# Reading the interface of a minibinder against a dithiol-disulfide isomerase

One glutamate stood out on this target, a dithiol-disulfide isomerase from Ligilactobacillus: it sat on a helix where the first helix, last helix and a loop of the 90-residue starting binder converged. Every structure and outcome below was computed, and none was tested at the bench.

Target sequence: MYLFINPIGSICYHAEQNILDLINGAKEDIRFRFIPLLNMNSVQDVMELNEKSQNNLAARNKLVTDIYHASLDFKAALFQGKKRGRRFLLNIQKQMEDSKNRYTDEIAIQAAMESGLDEEMFIHDRNSEFTAKSFMQDQKTAAEMNVEHHPTVVLFNVEGYDCGIAMDACKSYHVLQEIFAGEKPKDLVEKDCGCQSQMNSFLKSNRTPLKIQIDSNNY

Starting binder: MKLSKEELVDIKFALLFEYISLVKAKELGEDVSDEKLKEIAKLYKIASKRYKKYKGQNKTFDNPYGISMDNFDNLSDGIKNRIKELDKES

Predicted starting complex, target first:
Amino acid sequence: MYLFINPIGSICYHAEQNILDLINGAKEDIRFRFIPLLNMNSVQDVMELNEKSQNNLAARNKLVTDIYHASLDFKAALFQGKKRGRRFLLNIQKQMEDSKNRYTDEIAIQAAMESGLDEEMFIHDRNSEFTAKSFMQDQKTAAEMNVEHHPTVVLFNVEGYDCGIAMDACKSYHVLQEIFAGEKPKDLVEKDCGCQSQMNSFLKSNRTPLKIQIDSNNY
Amino acid sequence: MKLSKEELVDIKFALLFEYISLVKAKELGEDVSDEKLKEIAKLYKIASKRYKKYKGQNKTFDNPYGISMDNFDNLSDGIKNRIKELDKES
Repeated sequence: MYLFINPIGSICYHAEQNILDLINGAKEDIRFRFIPLLNMNSVQDVMELNEKSQNNLAARNKLVTDIYHASLDFKAALFQGKKRGRRFLLNIQKQMEDSKNRYTDEIAIQAAMESGLDEEMFIHDRNSEFTAKSFMQDQKTAAEMNVEHHPTVVLFNVEGYDCGIAMDACKSYHVLQEIFAGEKPKDLVEKDCGCQSQMNSFLKSNRTPLKIQIDSNNY
Repeated sequence: MKLSKEELVDIKFALLFEYISLVKAKELGEDVSDEKLKEIAKLYKIASKRYKKYKGQNKTFDNPYGISMDNFDNLSDGIKNRIKELDKES
């Protein structure tokens, strides 16, 4: 499982916590990765959530800069272990939600220390060309999987399916629950997956369930 | 004139990095025009729209919940190798 996220986003913060709960409750061990996502479409989505005009170039540039630096920091944290890297991610997301300030080096260093990271390694790695290249490969991976929005889940090796399944981590939360319980998805669920944001209305809840043809008796 | 799926990925990637690099240069005091930043963002959106046409050629279906199914046999060798690397990580 891959989860593509904004490392400073409140919606992604709550989606990540909910997905970790699903993984911990699953019958089978789920191999998973959280992948930082940055592109012009995802930045546009954050601008809209923050009620900023798409013509507000200063606001766009601040978002691009903050998401980029936080993404490199998350990659650097992951080099010291997946569990420590996830602690770092959740820590910076919590701080950004609480303070509503810009992402700063002080936030990054504090989160690194609270996550049990070696500070000198973290400072070296966050500035390294290797980390930047690793992040860039992540963006190429996202683009090749047709992922330009967050939070997005991509699943492989789902029982009864011989393809990869990509879905919105919030709108499709109940479908994820069914899959992780070992069930075949019956219908798409309209209610929110518990991905809370300051703007609860951005998810559409009154949609007709999708008819899934893969589980028909005509495989 | 038709760009390949791989070429569109490379173009989107190059435009994103150029945008990030120019934003950083502007913050360091270099003379970077707002018009240049806007043009790069516009070009990115054009490339993204063309790339979505290739997505529509795959086995996907429209759904209100953002679910799609894709045959990953058409993924690049780089992505297949990255998946294999992740499978080796404990």

That glutamate was target Glu144. Elsewhere, binder helices 1 and 2 covered the surface around target Met40, while binder strand 2 paired with target Gly164 and Ala166. Each mutant was built on the best design so far.

## 1. K38E and G78E

Neither binder Lys38 in helix 2 nor Gly78 in helix 3 had a steady target contact. Changing both yielded a binder predicted to grip far less firmly than the start, and it was dropped.

No reliable binding arrangement emerged, so contacts could not explain the loss. Added negative charge or disturbed packing around the glycine might have contributed.

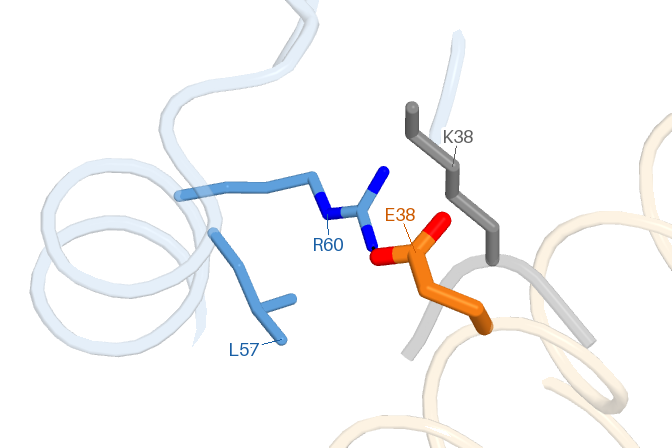
K38E near target Leu57 and Arg60, with the old side chain gray, the new one orange and target residues blue. In every panel, a dashed line is a polar contact in that particular model; only those that persist from model to model count as bonds in the text.

## 2. A41N and D70V

Binder Ala41 in helix 2 grazed target Met40, and Asp70 in strand 2 shared a backbone hydrogen bond with target Gly164. The pair made for a better predicted binder, and both changes were carried forward.

Val70 kept the bond and packed against target Met145, Phe156 and Gly164, while Asn41 only brushed target Met40 and Arg60. The binder shifted, losing its Asp10 salt bridge to target Lys140. Valine suits strands and probably matched this greasy patch better than a carboxylate, although neither change was tested alone.

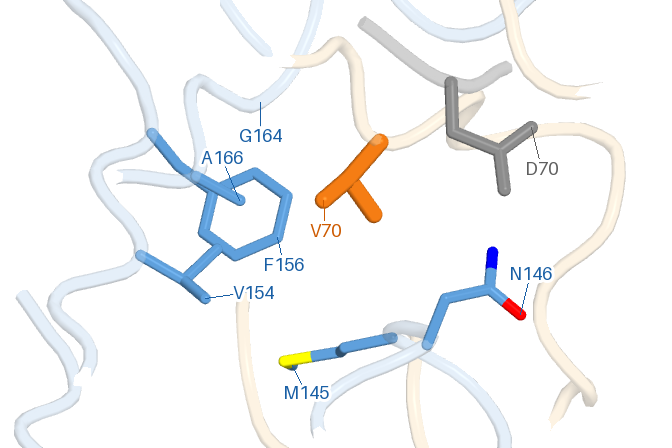
D70V among target Met145, Asn146, Val154, Phe156, Gly164 and Ala166.

## 3. P64Y and S68F

Binder loop residue Pro64 had no lasting contact, whereas Ser68 in strand 2 paired with the backbone of target Ala166. Predicted binding was severely impaired, and both changes were discarded.

The mutant could not be placed with confidence. Proline may have held the loop in shape, or a rigid aromatic ring may have crowded the strand pairing.

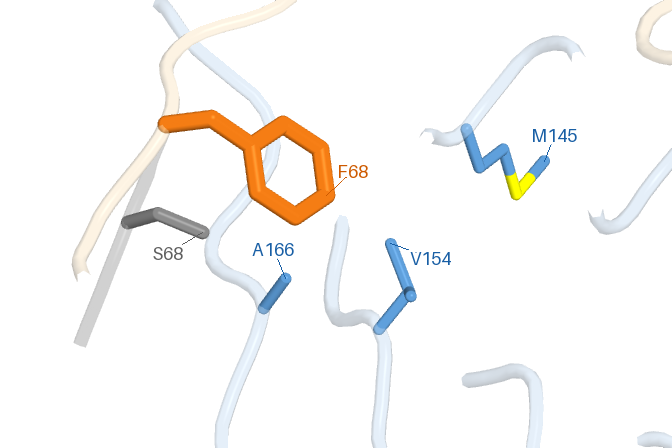
S68F laid onto the earlier design's pose, beside target Met145, Val154 and Ala166.

## 4. K5M and L86S

Binder Lys5 in helix 1 skimmed target Glu144, and Leu86 in helix 3 rested on target Tyr2, Arg31 and Arg33. With both replaced, the binder was expected to bind about as before, so neither change was kept.

Met5 found no steady partner, and Ser86 only grazed target Arg31. The leucine's packing therefore looked dispensable.

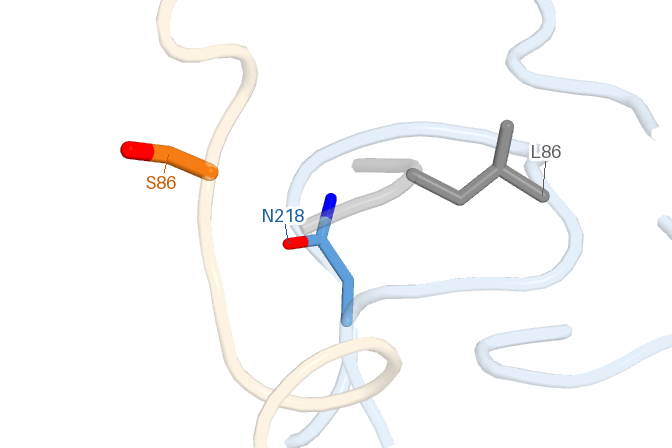
L86S near target Asn218, with the old binder laid onto the new pose.

## 5. K59I and K84L

Binder loop residue Lys59 lay against target Asp192, Cys193 and Gly194, while Lys84 in helix 3 had no regular partner. The changes yielded about the same modelled grip and were left behind.

Ile59 retained only target Cys193, and Leu84 reached target Phe202. The new hydrophobic contact may simply have offset lost loop packing.

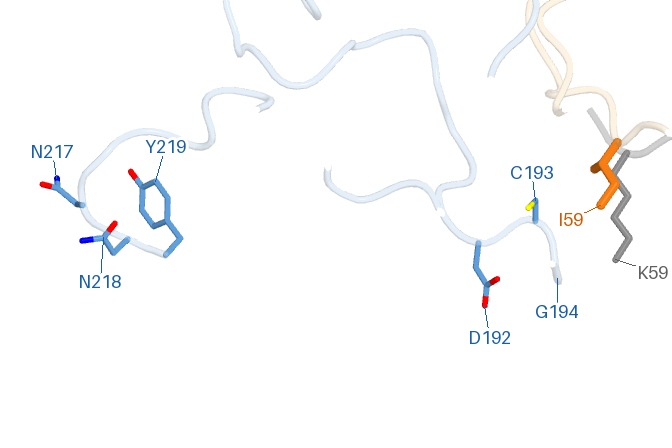
K59I beside target Asp192, Cys193, Gly194 and Asn217 to Tyr219.

## 6. Y44L and N71V

Binder Tyr44 in helix 2 leaned on target Met40, and loop residue Asn71 hydrogen-bonded to the backbone of target Gly194. Replacing them made for a worse predicted binder, which was set aside.

Leu44 still met target Met40, but Val71 only brushed target Cys163, Cys193 and Cys195, and the binder shifted. Valine's side chain cannot hydrogen-bond, a plausible cause, though losing the tyrosine ring could also have mattered.

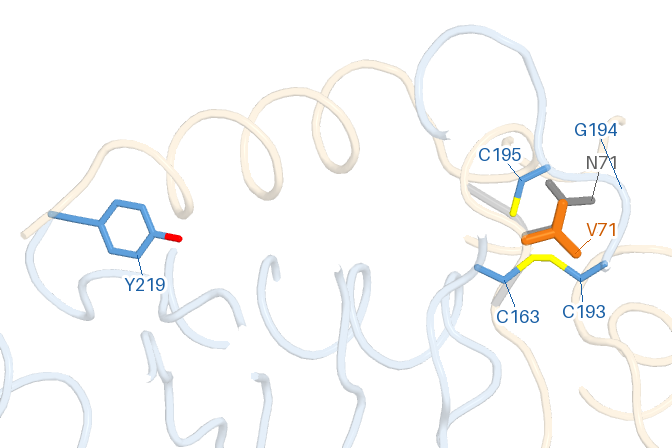
N71V near target Cys163, Cys193, Gly194, Cys195 and Tyr219.

## 7. F13E and F61I

Binder Phe13 in helix 1 covered target Gln139 and Lys140. Phe61 in strand 1 nestled among target Tyr161, Ile165 and Leu188 to Glu190. Computed binding was roughly preserved, and the changes were not retained.

Glu13 grazed target Met136 and Lys140, and Ile61 held only target Val189. Neither ring seemed essential, though a new salt bridge from binder Lys52 to target Glu148 may have compensated.

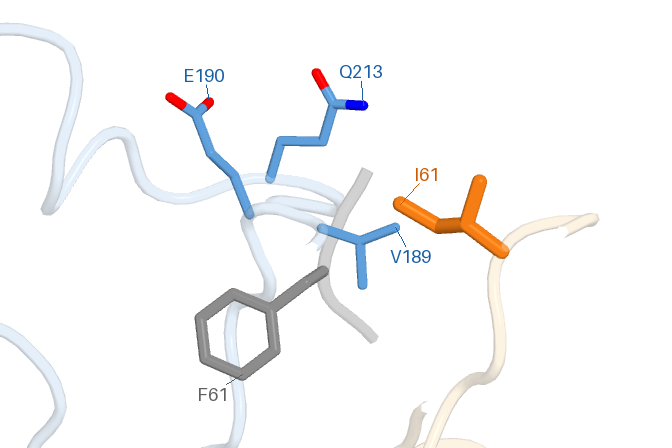
F61I near target Val189, Glu190 and Gln213, with the old binder laid onto the new pose.

## 8. L16N and R82K

Binder Leu16 in helix 1 touched target Leu38, Asn39 and Met40. Arg82 in helix 3 met target Gln137 and hydrogen-bonded to target Thr141. Once changed, the binder was predicted to bind much as before, and the mutant went no further.

Asn16 hydrogen-bonded to the backbone of target Leu38 and Met40, while Lys82 made only glancing contacts. Accessible backbone groups probably let a polar side chain stand in for leucine.

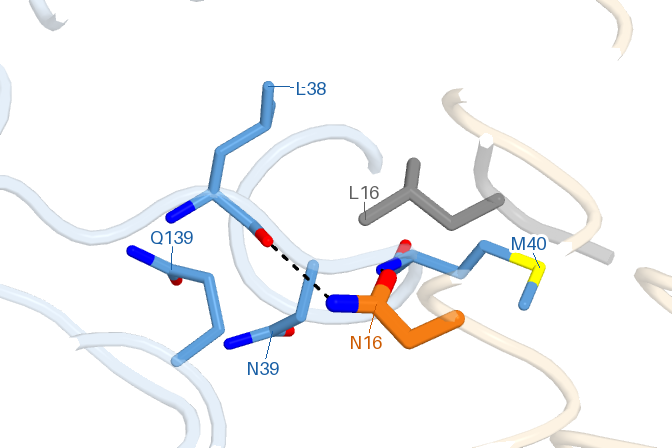
L16N against target Leu38, Asn39, Met40 and Gln139.

## 9. F61D and K84L

Binder Phe61 occupied the patch around target Tyr161, Ile165 and Leu188, while Lys84 lacked a steady contact. This pair yielded a binder modelled to grip about as firmly as the best design so far, which stayed in place.

Asp61 lost the patch, and Leu84 settled against target Phe202 and Leu203. Either the effects cancelled, or the ring contributed less than its snug fit suggested.

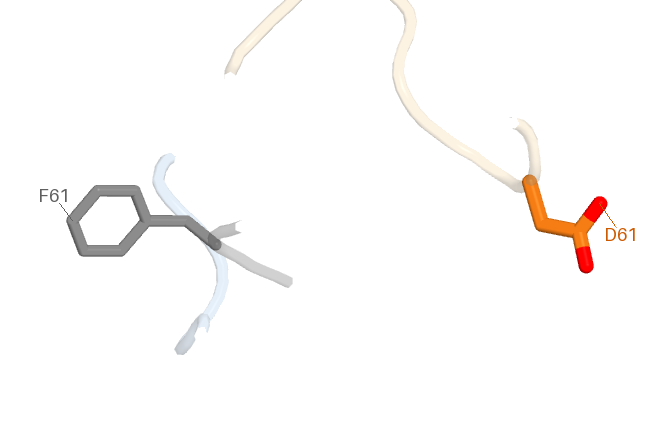
F61D with the old binder laid onto the new pose and no target residue close enough to draw.

## 10. S48E and K59Q

Binder Ser48 in helix 2 hydrogen-bonded to target Asn41, and Lys59 lay along target Asp192 to Gly194. The changes made for an essentially unchanged binder in the prediction and were dropped.

Glu48 kept the bond but approached the like charge of target Glu148, and Gln59 barely reached target Cys193. Target Glu148 swapped its salt bridge from binder Lys12 to Lys52, perhaps cushioning the repulsion.

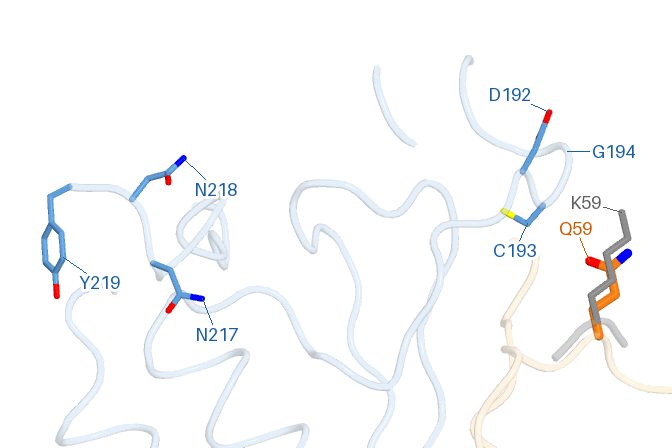
K59Q beside target Asp192, Cys193, Gly194 and Asn217 to Tyr219.

## 11. L37F and S68K

Binder Leu37 in helix 2 touched target Leu57, and Ser68 paired with target Ala166. Expected binding was largely preserved, and neither change was adopted.

Phe37 and Lys68 kept those same contacts. A backbone bond can survive a side-chain swap, so losing serine alone was unlikely to explain mutant 3.

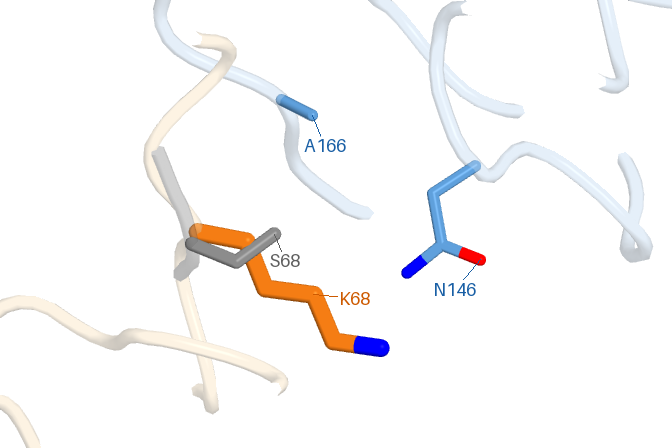
S68K next to target Asn146 and Ala166.

## 12. L37M and K59L

Binder Leu37 again started on target Leu57, and Lys59 on the target loop around Cys193. With these changes, the binder was computed to bind about as before, and they were not kept.

The binder shifted, with Met37 meeting target Asn61 and Leu59 skimming target Lys191. Lysine at position 59 had by then been replaced repeatedly without clear cost, suggesting a permissive site.

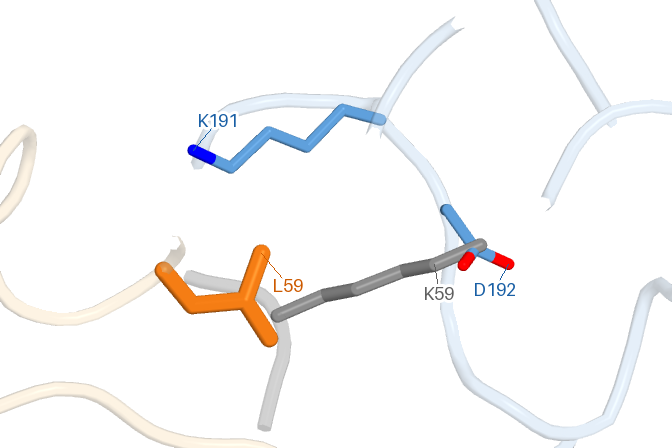
K59L near target Lys191 and Asp192, with the old binder laid onto the new pose.

## 13. K45N and L75E

Binder Lys45 in helix 2 hydrogen-bonded to target Gln44, close to the positive target Arg60. Loop residue Leu75 rested on target Glu144 and Phe156. The pair yielded a similar predicted grip and was passed over.

Asn45 kept the bond without the like-charge pairing, while Glu75 lost steady contact. Electrostatic relief may have balanced the lost packing.

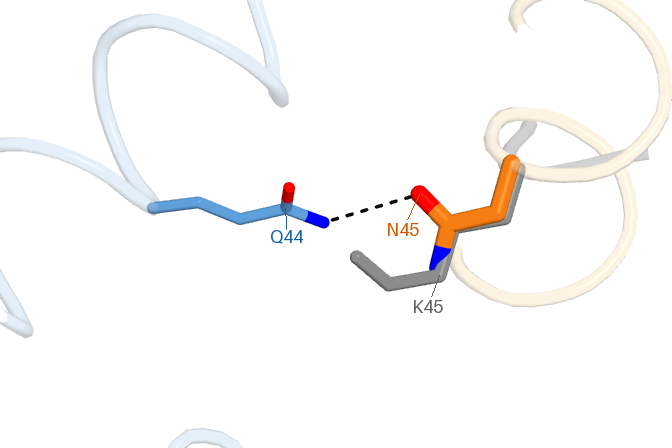
K45N beside target Gln44.

## 14. F13V and I79V

Binder Phe13 in helix 1 lay over target Gln139 and Lys140, and Ile79 in helix 3 over target Thr141 and Glu144. The two valines made for a far better predicted binder, and both were carried forward.

Val13 touched only target Lys140, and Val79 kept the isoleucine's partners. Binder Asp10 regained its salt bridge to target Lys140, while binder Val9 and Tyr44 picked up target Glu144 and Asn39, respectively. Smaller side chains may have seated both helices better against the same target helix. Neither change was isolated, and removing the Phe13 ring in mutant 7 had brought no gain.

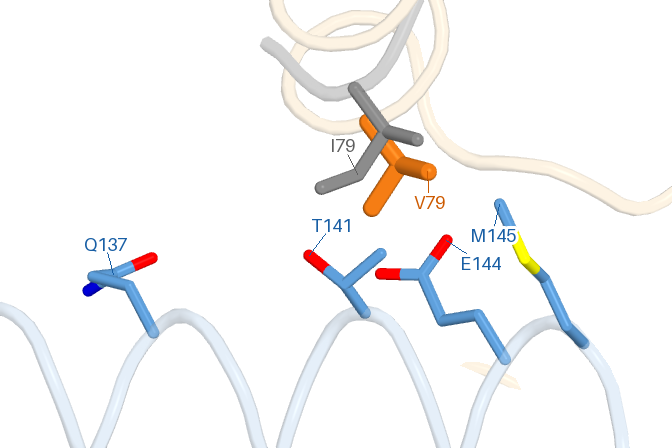
I79V among target Gln137, Thr141, Glu144 and Met145.

## 15. M69F and F72Y

Binder Met69 in strand 2 contacted target Cys163, Glu190 and Cys193, and loop residue Phe72 met target Met199 and Phe202. Modelled binding was preserved at about the level of the best design so far, and the changes were dropped.

Phe69 gained target Tyr161 and Ile165 but lost Glu190, while Tyr72 moved to target Phe156. This looked like an even trade of packing partners.

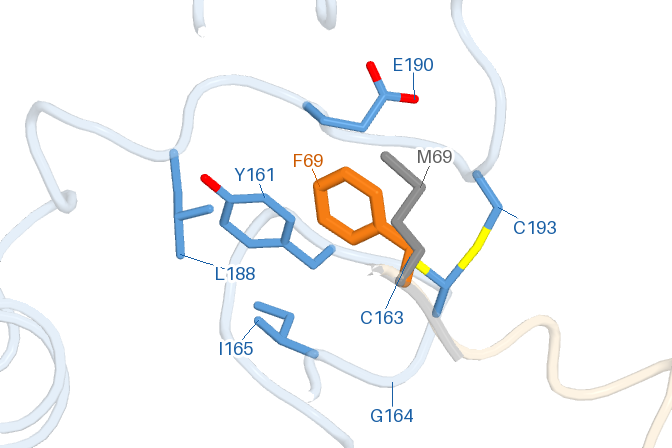
M69F among target Tyr161, Cys163, Gly164, Ile165, Leu188, Glu190 and Cys193.

## 16. K38E and Y51F

In binder helix 2, Lys38 had no stable partner, while Tyr51 lay against target Glu144 and Asn146 and hydrogen-bonded to that glutamate's backbone. Once changed, the binder was predicted to bind much as before, so nothing was adopted.

Glu38 formed a salt bridge with target Arg60. Phe51 lost the hydrogen bond but extended its packing to target Ala143, suggesting that the hydroxyl was expendable or its loss was offset.

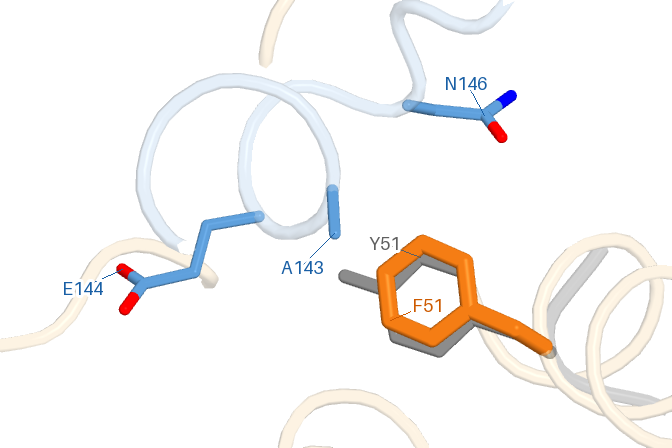
Y51F against target Ala143, Glu144 and Asn146.

## 17. K38E and M69F

Binder Lys38 again lacked a partner, and Met69 touched target Cys163, Glu190 and Cys193. The combination yielded about the same computed grip and was not retained.

Glu38 again bridged to target Arg60, and Phe69 spread onto target Tyr161, Ile165 and Lys191. The contacts did not explain the lack of gain. Tolerance of K38E cast suspicion on G78E in mutant 1, although the background differed.

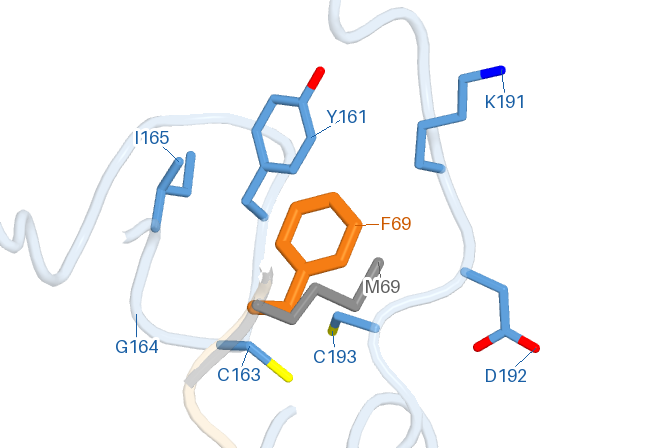
M69F beside target Tyr161, Cys163 to Ile165 and Lys191 to Cys193.

## The resulting design and what this target wants

The best design overall was mutant 14, which carried F13V, A41N, D70V and I79V and was predicted to bind far better than the start.

Final binder: MKLSKEELVDIKVALLFEYISLVKAKELGEDVSDEKLKEINKLYKIASKRYKKYKGQNKTFDNPYGISMVNFDNLSDGVKNRIKELDKES

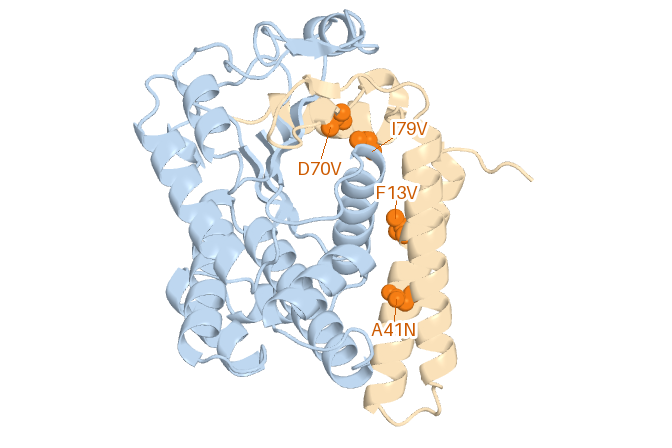
The whole final complex, with the target pale blue, the binder pale orange and side chains that differ from the start as orange spheres.

The predictions favored compact hydrophobic side chains at binder positions 13 and 79, facing the target helix around Lys140 and Glu144. They also favored backbone pairing through binder positions 68 and 70, with valine rather than aspartate at 70 against target Met145 and Phe156. These preferences came from paired changes, so a contribution from binder Asn41 remained possible.

Around that core, binder Leu16, Tyr19, Ile20 and Tyr44 covered target Leu38 to Met40, although position 16 also accepted a hydrogen-bonding asparagine. Binder Asp10 and Lys12 supplied opposite charges for target Lys140 and Glu148. Binder positions 37, 59, 61 and 86 appeared forgiving, and added packing at 69 or 84 brought no net predicted gain.

The combinations to avoid were K38E with G78E, P64Y with S68F and, less severely, Y44L with N71V. On balance, the predictions favored keeping binder Gly78, Pro64, Tyr44 and Asn71, avoiding an aromatic ring at 68, and fitting the central contacts with modest nonpolar side chains.